The binder covered a patch where a strand of the target ran into an exposed loop, flanked by two helices and a neighbouring strand. The target was a GCN5 family acetyltransferase from Janthinobacterium sp. 1_2014MBL_MicDiv, and the binder was a 93-residue minibinder.

Target sequence: MKNITVEYRHNFPLDPVDVVRVFDQSGIKRPTDNLPRIARMFAAPCLLLSAWVDNELVGLSRSLTDYAYCCYLSDLAVNRQYQGLGIGKELVKRTQAIIGDEVSLILLAAPDAMSYYPTLDFELAGNAYVVRRKR

Starting design: MKEVKEKIKELKKLLKKLKKAKSDEEFKKIKDEMMPIFKEALELVKDIDSYFVEQLKQAYEYMQNRKDLTNYGVIIIFSNVIENLEMVVKENE

The two are predicted to dock like this:
């Protein structure tokens, strides 16, 4: 039985090419064919947590927050080959620990992830409204 | 912390040039100029017990070990290096 050690980093800078790889490996739908757009997303101020195995990026969470009232969890992505190790749960747990109990953690789940977030103690918000991006 | 502030100033000036580089050759030249300044800044702060110093150590090792960093990646990393150095200065003033 192999022991796998996952190292977590807080606001460690990521090369957008590694982000693209993890996004594609996770199945999350992001504009990974547009490296400049991914670079802009990850150059902006954010709460970035990353998970590493043997110096390879295997997961990440990227959130936008004021650290005072609200936090929008925009991306949560874990390489499929490393799913089932609790990495996604740990990234969310560490996000919650950093933002504290005065800050709401908010996300929009992909249709195929609707059953996942209740396992992480998210409640369904019936009062959310969105204007969809056009592209 | 005075010497660290001078390194930050140099890195900020070079980062602006790096973002405006017009060729991969020019980009690499500026990156190669920035690397020893980063190393010198890290040597000045390496013994301070700080989360930001640990991040700087990890970033330096990452840049030394990755031969395939993109130009976007280099810019993002050096922006973070500058921010972390500023936080070390802030913690120690």
């Amino acid at each position: 039985m192999k022991n796998i050690t996952v190292e977590y980093r807080h606001n460690f800078p990521l090369d957008p090419v590694d982000v693209v790889r993890v996004f594609d490996q996770s199945g999350i739908k992001r504009p990974t064919d547009n490296l400049p757009r991914i670079a802009r997303m990850f150059a902006a101020p954010c709460l970035l947590l990353s998970a590493w195995v043997d110096n390879e990026l295997v997961g990440l969470s990227r959130s936008l927050t004021d650290y005072a009232y609200c936090c929008y969890l925009s991306d949560l992505a874990v390489n499929r080959q490393y799913q089932g190790l609790g990495i996604g749960k740990e990234l969310v747990k560490r996000t919650q620990a950093i933002i504290g109990d005065e800050v709401s953690l908010i996300l929009l789940a992909a249709p195929d992830a609707m059953s996942y977030y209740p396992t992480l103690d998210f409640e369904l918000a019936g009062n959310a409204y969105v204007v969809r991006r056009k592209r | 912390m005075k010497e660290v502030k001078e390194k930050i100033k140099e890195l900020k000036k070079l980062l602006k040039k790096l973002k405006k580089a017009k060729s991969d050759e020019e980009f690499k030249k500026i990156k190669d100029e920035m690397m020893p300044i980063f190393k010198e800044a890290l040597e000045l702060v390496k013994d301070i017990d700080s989360y930001f110093v640990e991040q700087l150590k990890q970033a330096y090792e990452y840049m030394q070990n990755r031969k395939d960093l993109t130009n976007y990646g280099v810019i993002i990393i050096f922006s973070n290096v500058i921010e972390n150095l500023e936080m070390v200065v802030k913690e120690n003033e």

All structures and effects were computed from models of the interface, not measured in the lab. Each candidate was made from the baseline, the best design up to that point, and compared with it.

## Candidate 1

Together, Y51M, R66Y and N80R were predicted to weaken binding greatly. Originally, binder Tyr51 and Asn80 hydrogen-bonded to the target backbone at His10 and Asn11, respectively, and binder Arg66 formed a salt bridge with target Asp18. The candidate could not be placed reliably, and no single swap could be blamed.

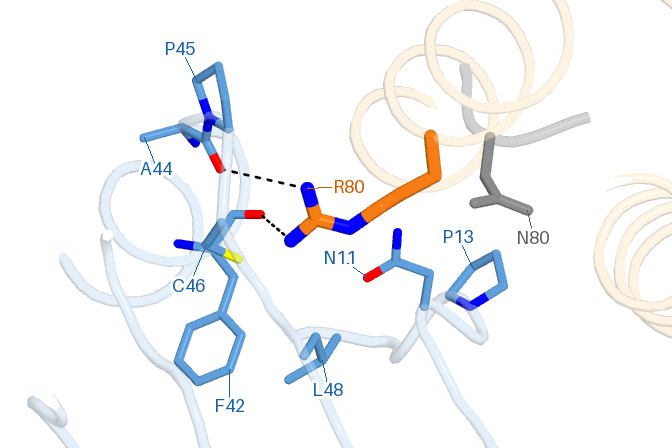
N80R near target Asn11, Pro13 and Phe42, with the old side chain gray, the new one orange and target residues blue. Throughout, dashed lines are the polar contacts of just the one model drawn; the description keeps to bonds found in a majority of the models.

## Candidate 2

N80L alone left the baseline the far better predicted binder. Binder Asn80, on helix 4, had bonded to the backbone of target Asn11 and rested against Pro13. Leucine is similar in size but its side chain cannot hydrogen-bond, which may be why no dependable pose emerged.

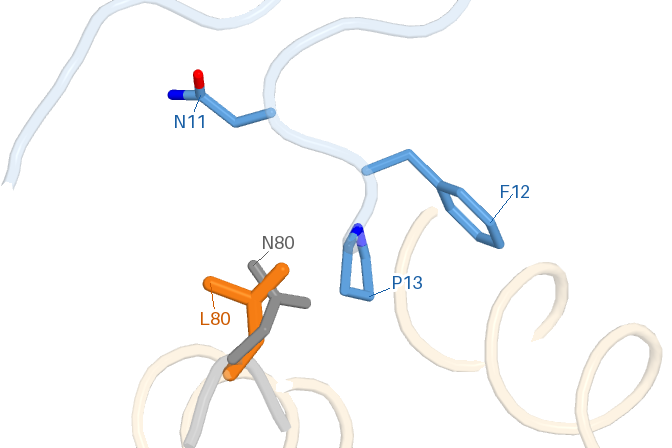
N80L beside target Asn11, Phe12 and Pro13.

## Candidate 3

After Q55K, L69F and T70I, the modelled binder held the target far more loosely than the baseline did. Binder Gln55 had bonded to the backbone of target His10, while binder Leu69 and Thr70 met target Asp15. The new placement was uncertain. Losing the threonine hydroxyl or crowding the binder's loop could have contributed.

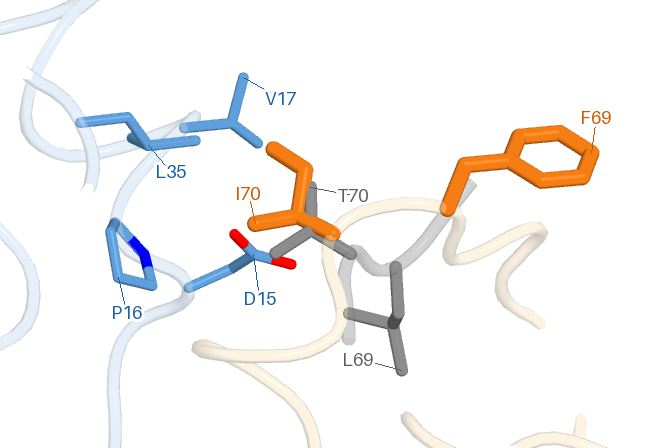
T70I and L69F, laid onto the baseline pose, near target Asp15 and Val17.

## Candidate 4

Y62V weakened predicted binding. Binder Tyr62, on helix 3, had lain against target Phe12 and Trp52 and hydrogen-bonded to Asp18. Valine kept only the Phe12 contact, probably because it was too short to span the site. The bond from binder Gln58 to target Glu7 also disappeared.

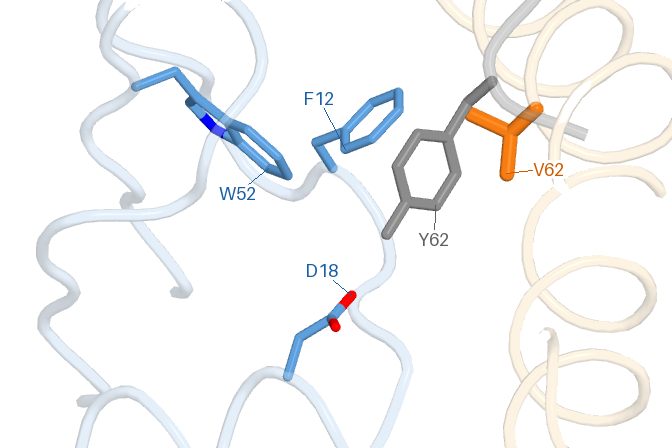
Y62V with target Phe12, Asp18 and Trp52.

## Candidate 5

Against A59E, G73D and N80L, the baseline was expected to be much the better binder. Binder Ala59 had grazed target Phe12, and binder Gly73 had grazed target Asp15 and Pro16. No trustworthy pose resulted. Acids may have suited these spots poorly, but N80L had already caused a large loss alone, so their effect remained unknown.

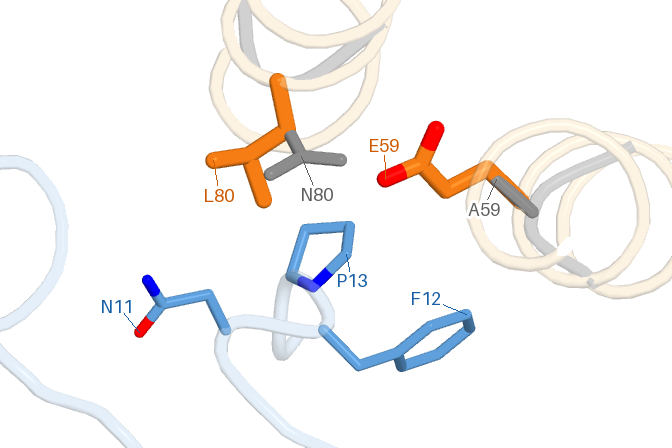
N80L and A59E, laid onto the baseline pose, near target Asn11, Phe12 and Pro13.

## Candidate 6

With Y51E, Q58L and T70H, the binder was predicted to hold the target more tightly than the baseline did. Binder Glu51 made no steady contact, giving up the tyrosine's hold on target His10. Binder Leu58 lost the bond to target Glu7 but lay against Arg9 as well as Phe12. Binder His70 kept its backbone bond to target Asp15 and contact with Val17, lost the side-chain bond, and reached Leu35. Binder Gln55 came away from target Phe12.

Added packing may have outweighed the lost hydrogen bonds, though no swap was isolated. All three were carried into the new baseline.

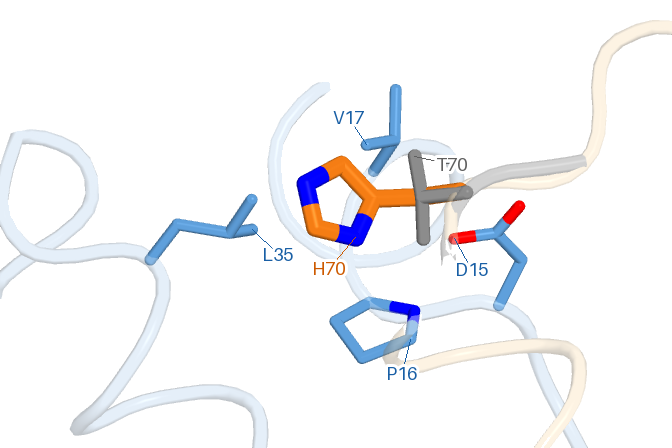
T70H among target Asp15, Pro16, Val17 and Leu35.

## Candidate 7

Q55R, R66N and D68F sharply weakened computed binding. In the baseline, binder Gln55 bonded to the backbone of target His10, binder Arg66 paired with target Asp18, and binder Asp68 only brushed target Asp15. Asparagine cannot form that salt bridge, a plausible cost, but without a reliable pose the cause stayed open.

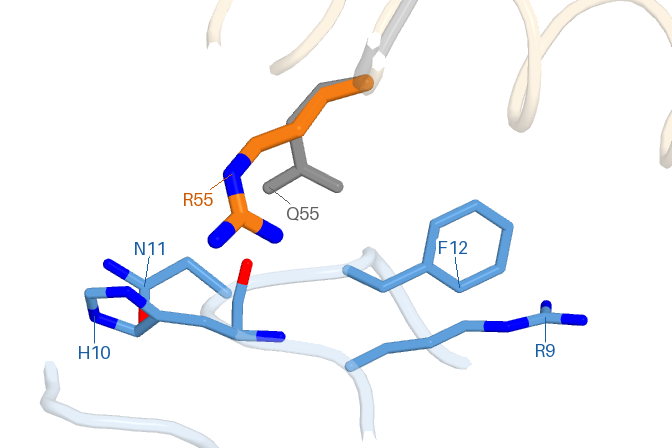
Q55R, laid onto the baseline pose, beside target Arg9 through Phe12.

## Candidate 8

With A59V, the baseline was outperformed as a predicted binder. Binder Ala59 had hardly reached target Phe12, whereas valine nestled against both Phe12 and Pro13, apparently filling a small hydrophobic gap. Binder Gln55 also moved its hydrogen bond along the target backbone from His10 to Asn11. A59V joined the baseline.

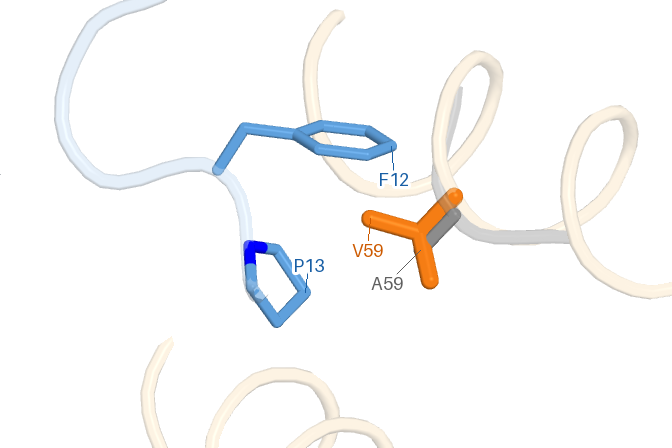
A59V beside target Phe12 and Pro13.

## Candidate 9

After L58D, I76V and N80H, the modelled hold was far looser than the baseline's. Binder Asp58 lost target Arg9 and only skimmed Phe12. Binder Val76 kept target Pro16 but lost Pro13 and Ala43. Binder His80 preserved the asparagine's contacts, so reduced hydrophobic packing seemed the likelier cause, although the histidine could not be cleared.

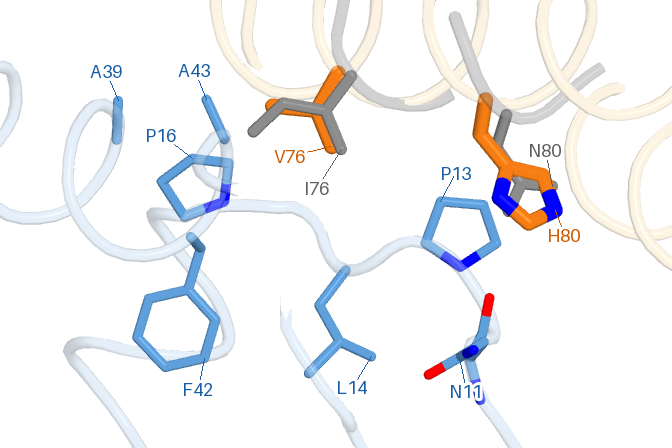
I76V and N80H with target Asn11, Pro13, Pro16 and Ala43.

## Candidate 10

Y62F had essentially no effect on predicted binding and was not kept. Binder Phe62 still met target Phe12 and Trp52 but lacked the hydroxyl that had bonded to Asp18. Set beside Y62V, this suggested that the ring mattered more than the hydrogen bond.

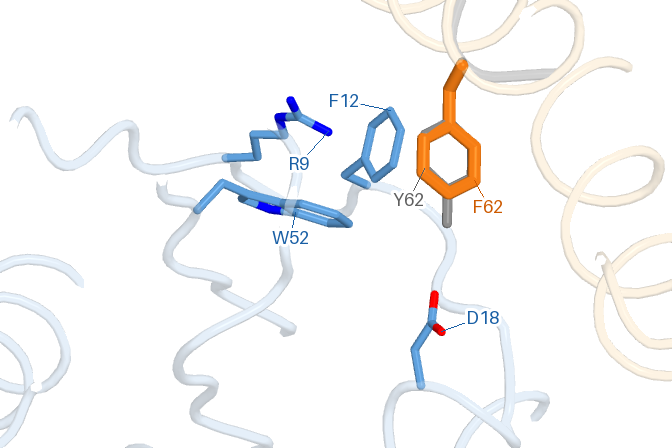
Y62F with target Arg9, Phe12, Asp18 and Trp52.

## Candidate 11

Q55Y, L58Y and I77Q left the baseline the better computed binder by a wide margin. Binder Gln55 and Leu58 had sat along target Arg9, Asn11 and Phe12, and binder Ile77 against target Pro13. The candidate found no convincing placement. The tyrosines may have been too bulky, or glutamine too polar for the proline ring.

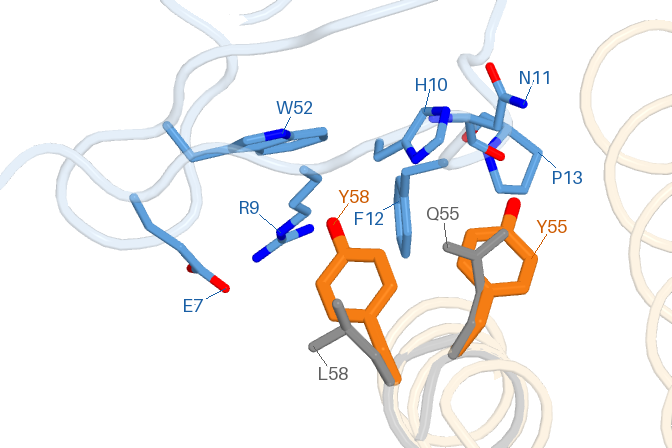
L58Y and Q55Y, laid onto the baseline pose, near target Arg9, Asn11 and Phe12.

## Candidate 12

After Q55A, H70S and Y72F, the binder was expected to hold on about as tightly as the baseline, which stayed in place. Binder Ala55 lost the bond to target Asn11. Binder Ser70 kept its backbone bond to target Asp15 and traded contact with Val17 and Leu35 for a side-chain bond to that aspartate. Binder Phe72 covered target Pro16, Leu35, Pro36 and Ala39 as tyrosine had. These positions seemed tolerant, though gains and losses may have cancelled.

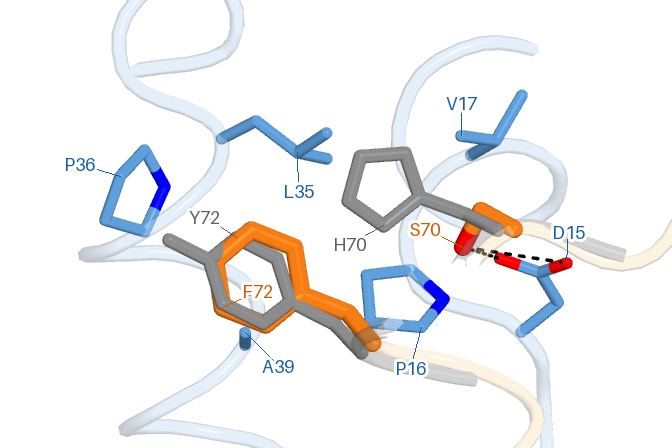
Y72F and H70S near target Asp15, Pro16, Leu35 and Ala39.

## Candidate 13

R66K, L69I and H70L greatly weakened predicted binding. Binder Lys66 kept the salt bridge to target Asp18 and added one to Asp15, while binder Ile69 and Leu70 retained their predecessors' contacts. Elsewhere, binder Tyr72 lost target Leu35, and binder Gln55 regained target Phe12. These modest changes did not explain so large a drop.

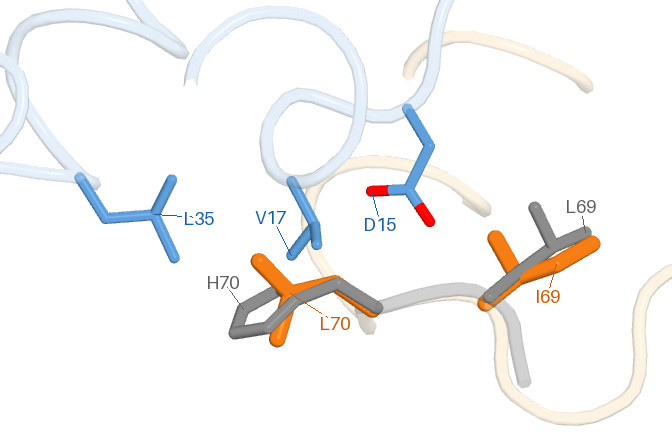
H70L and L69I with target Asp15, Val17 and Leu35.

## Candidate 14

Against L58H, V59W and N80E, the baseline remained by far the better predicted binder. Binder Leu58 and Val59 had covered target Phe12, and binder Asn80 had bonded to the backbone of target Asn11. The new pose was unresolved. Tryptophan may have overfilled valine's space, and charged glutamate cannot donate a hydrogen bond as asparagine can.

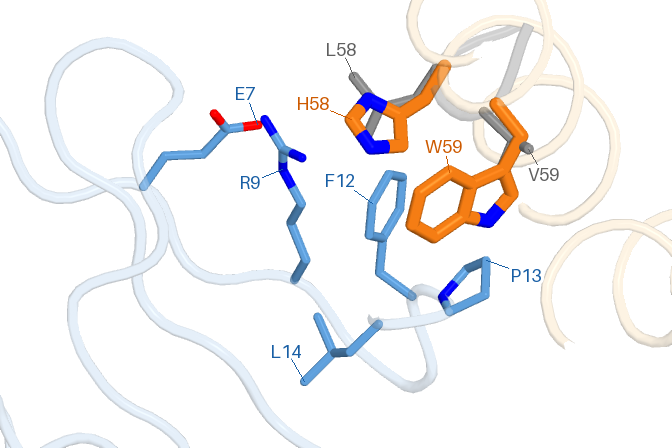
V59W and L58H, laid onto the baseline pose, near target Arg9, Phe12 and Pro13.

## Candidate 15

After Y72L, the modelled binder held the target about as tightly as the baseline did. Binder Leu72 kept target Leu35 and Ala39 but lost Pro16 and Pro36, while binder Ile76 exchanged target Pro13 for Ala39. A smaller hydrophobic side chain apparently sufficed here. The swap was not carried forward.

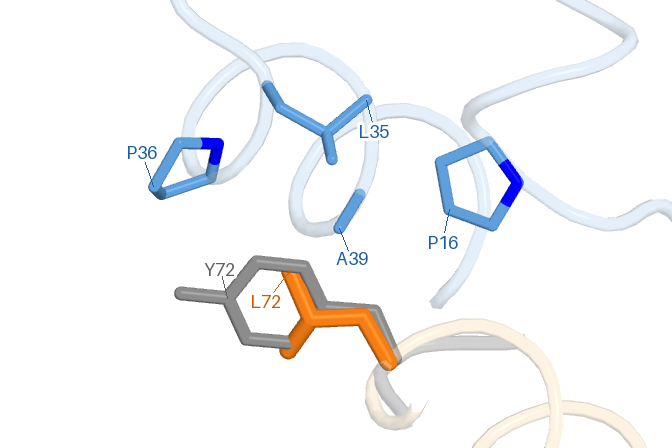
Y72L with target Pro16, Leu35, Pro36 and Ala39.

## Candidate 16

Y62I weakened computed binding. Like valine, binder Ile62 touched target Phe12 but lost Trp52 and Asp18, and renewed contact between binder Gln55 and target Phe12 did not compensate. Since phenylalanine had been tolerated, reaching target Trp52 with a ring seemed the important feature.

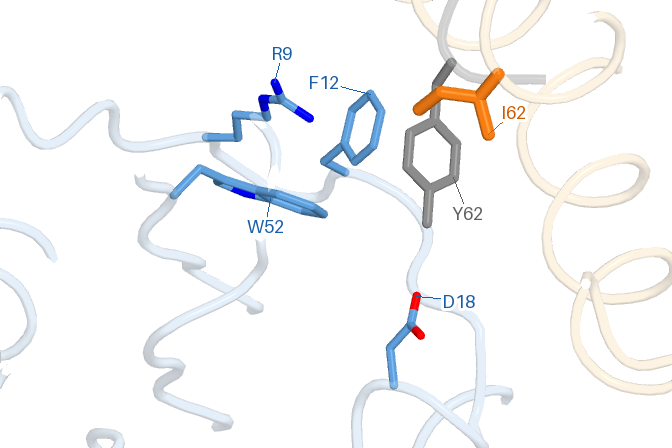
Y62I with target Arg9, Phe12, Asp18 and Trp52.

## The resulting design

The best design was candidate 8, carrying Y51E, Q58L, A59V and T70H. Its interface was confidently modelled, and it was predicted to bind far better than the start.

Final sequence: MKEVKEKIKELKKLLKKLKKAKSDEEFKKIKDEMMPIFKEALELVKDIDSEFVEQLKLVYEYMQNRKDLHNYGVIIIFSNVIENLEMVVKENE

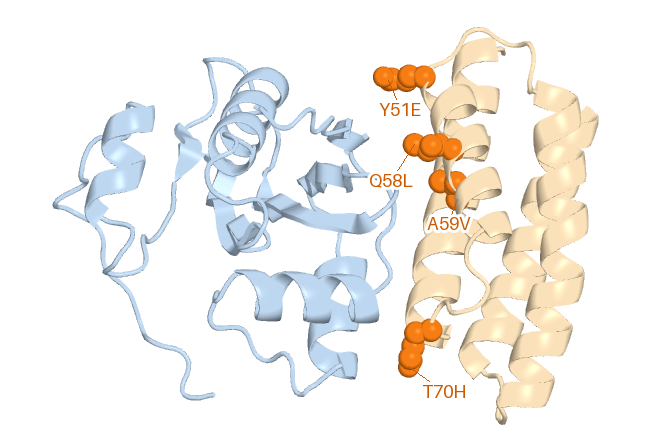
The final complex, with the target pale blue, the binder pale orange and side chains that differ from the start as orange spheres.

## What the predictions favored

The predictions favored close hydrophobic cover over target Phe12 and Pro13. On the binder, this came from Leu58, Val59 and an aromatic ring at position 62 that also reached target Trp52, with binder Ile76 and Ile77 completing the cover. Single swaps supported valine over alanine at 59, and tyrosine or phenylalanine at 62.

Around this core, the favored design kept polar links from binder Asn80 to the backbone of target Asn11, from binder Arg66 to target Asp18, and from the backbone of binder His70 to target Asp15. Of these positions, only 80 was tested alone. Binder position 72 accepted tyrosine, phenylalanine or leucine. In combined swaps, 70 accepted histidine or serine, and the contacts at 51 and 55 appeared dispensable.

The clearest things to avoid were leucine at binder position 80 and valine or isoleucine at 62. Acids or bulky rings at 58 and 59, a shorter side chain at 76, a polar one at 77, and replacements at 66 or 69 were also disfavored, but only in combination with other swaps.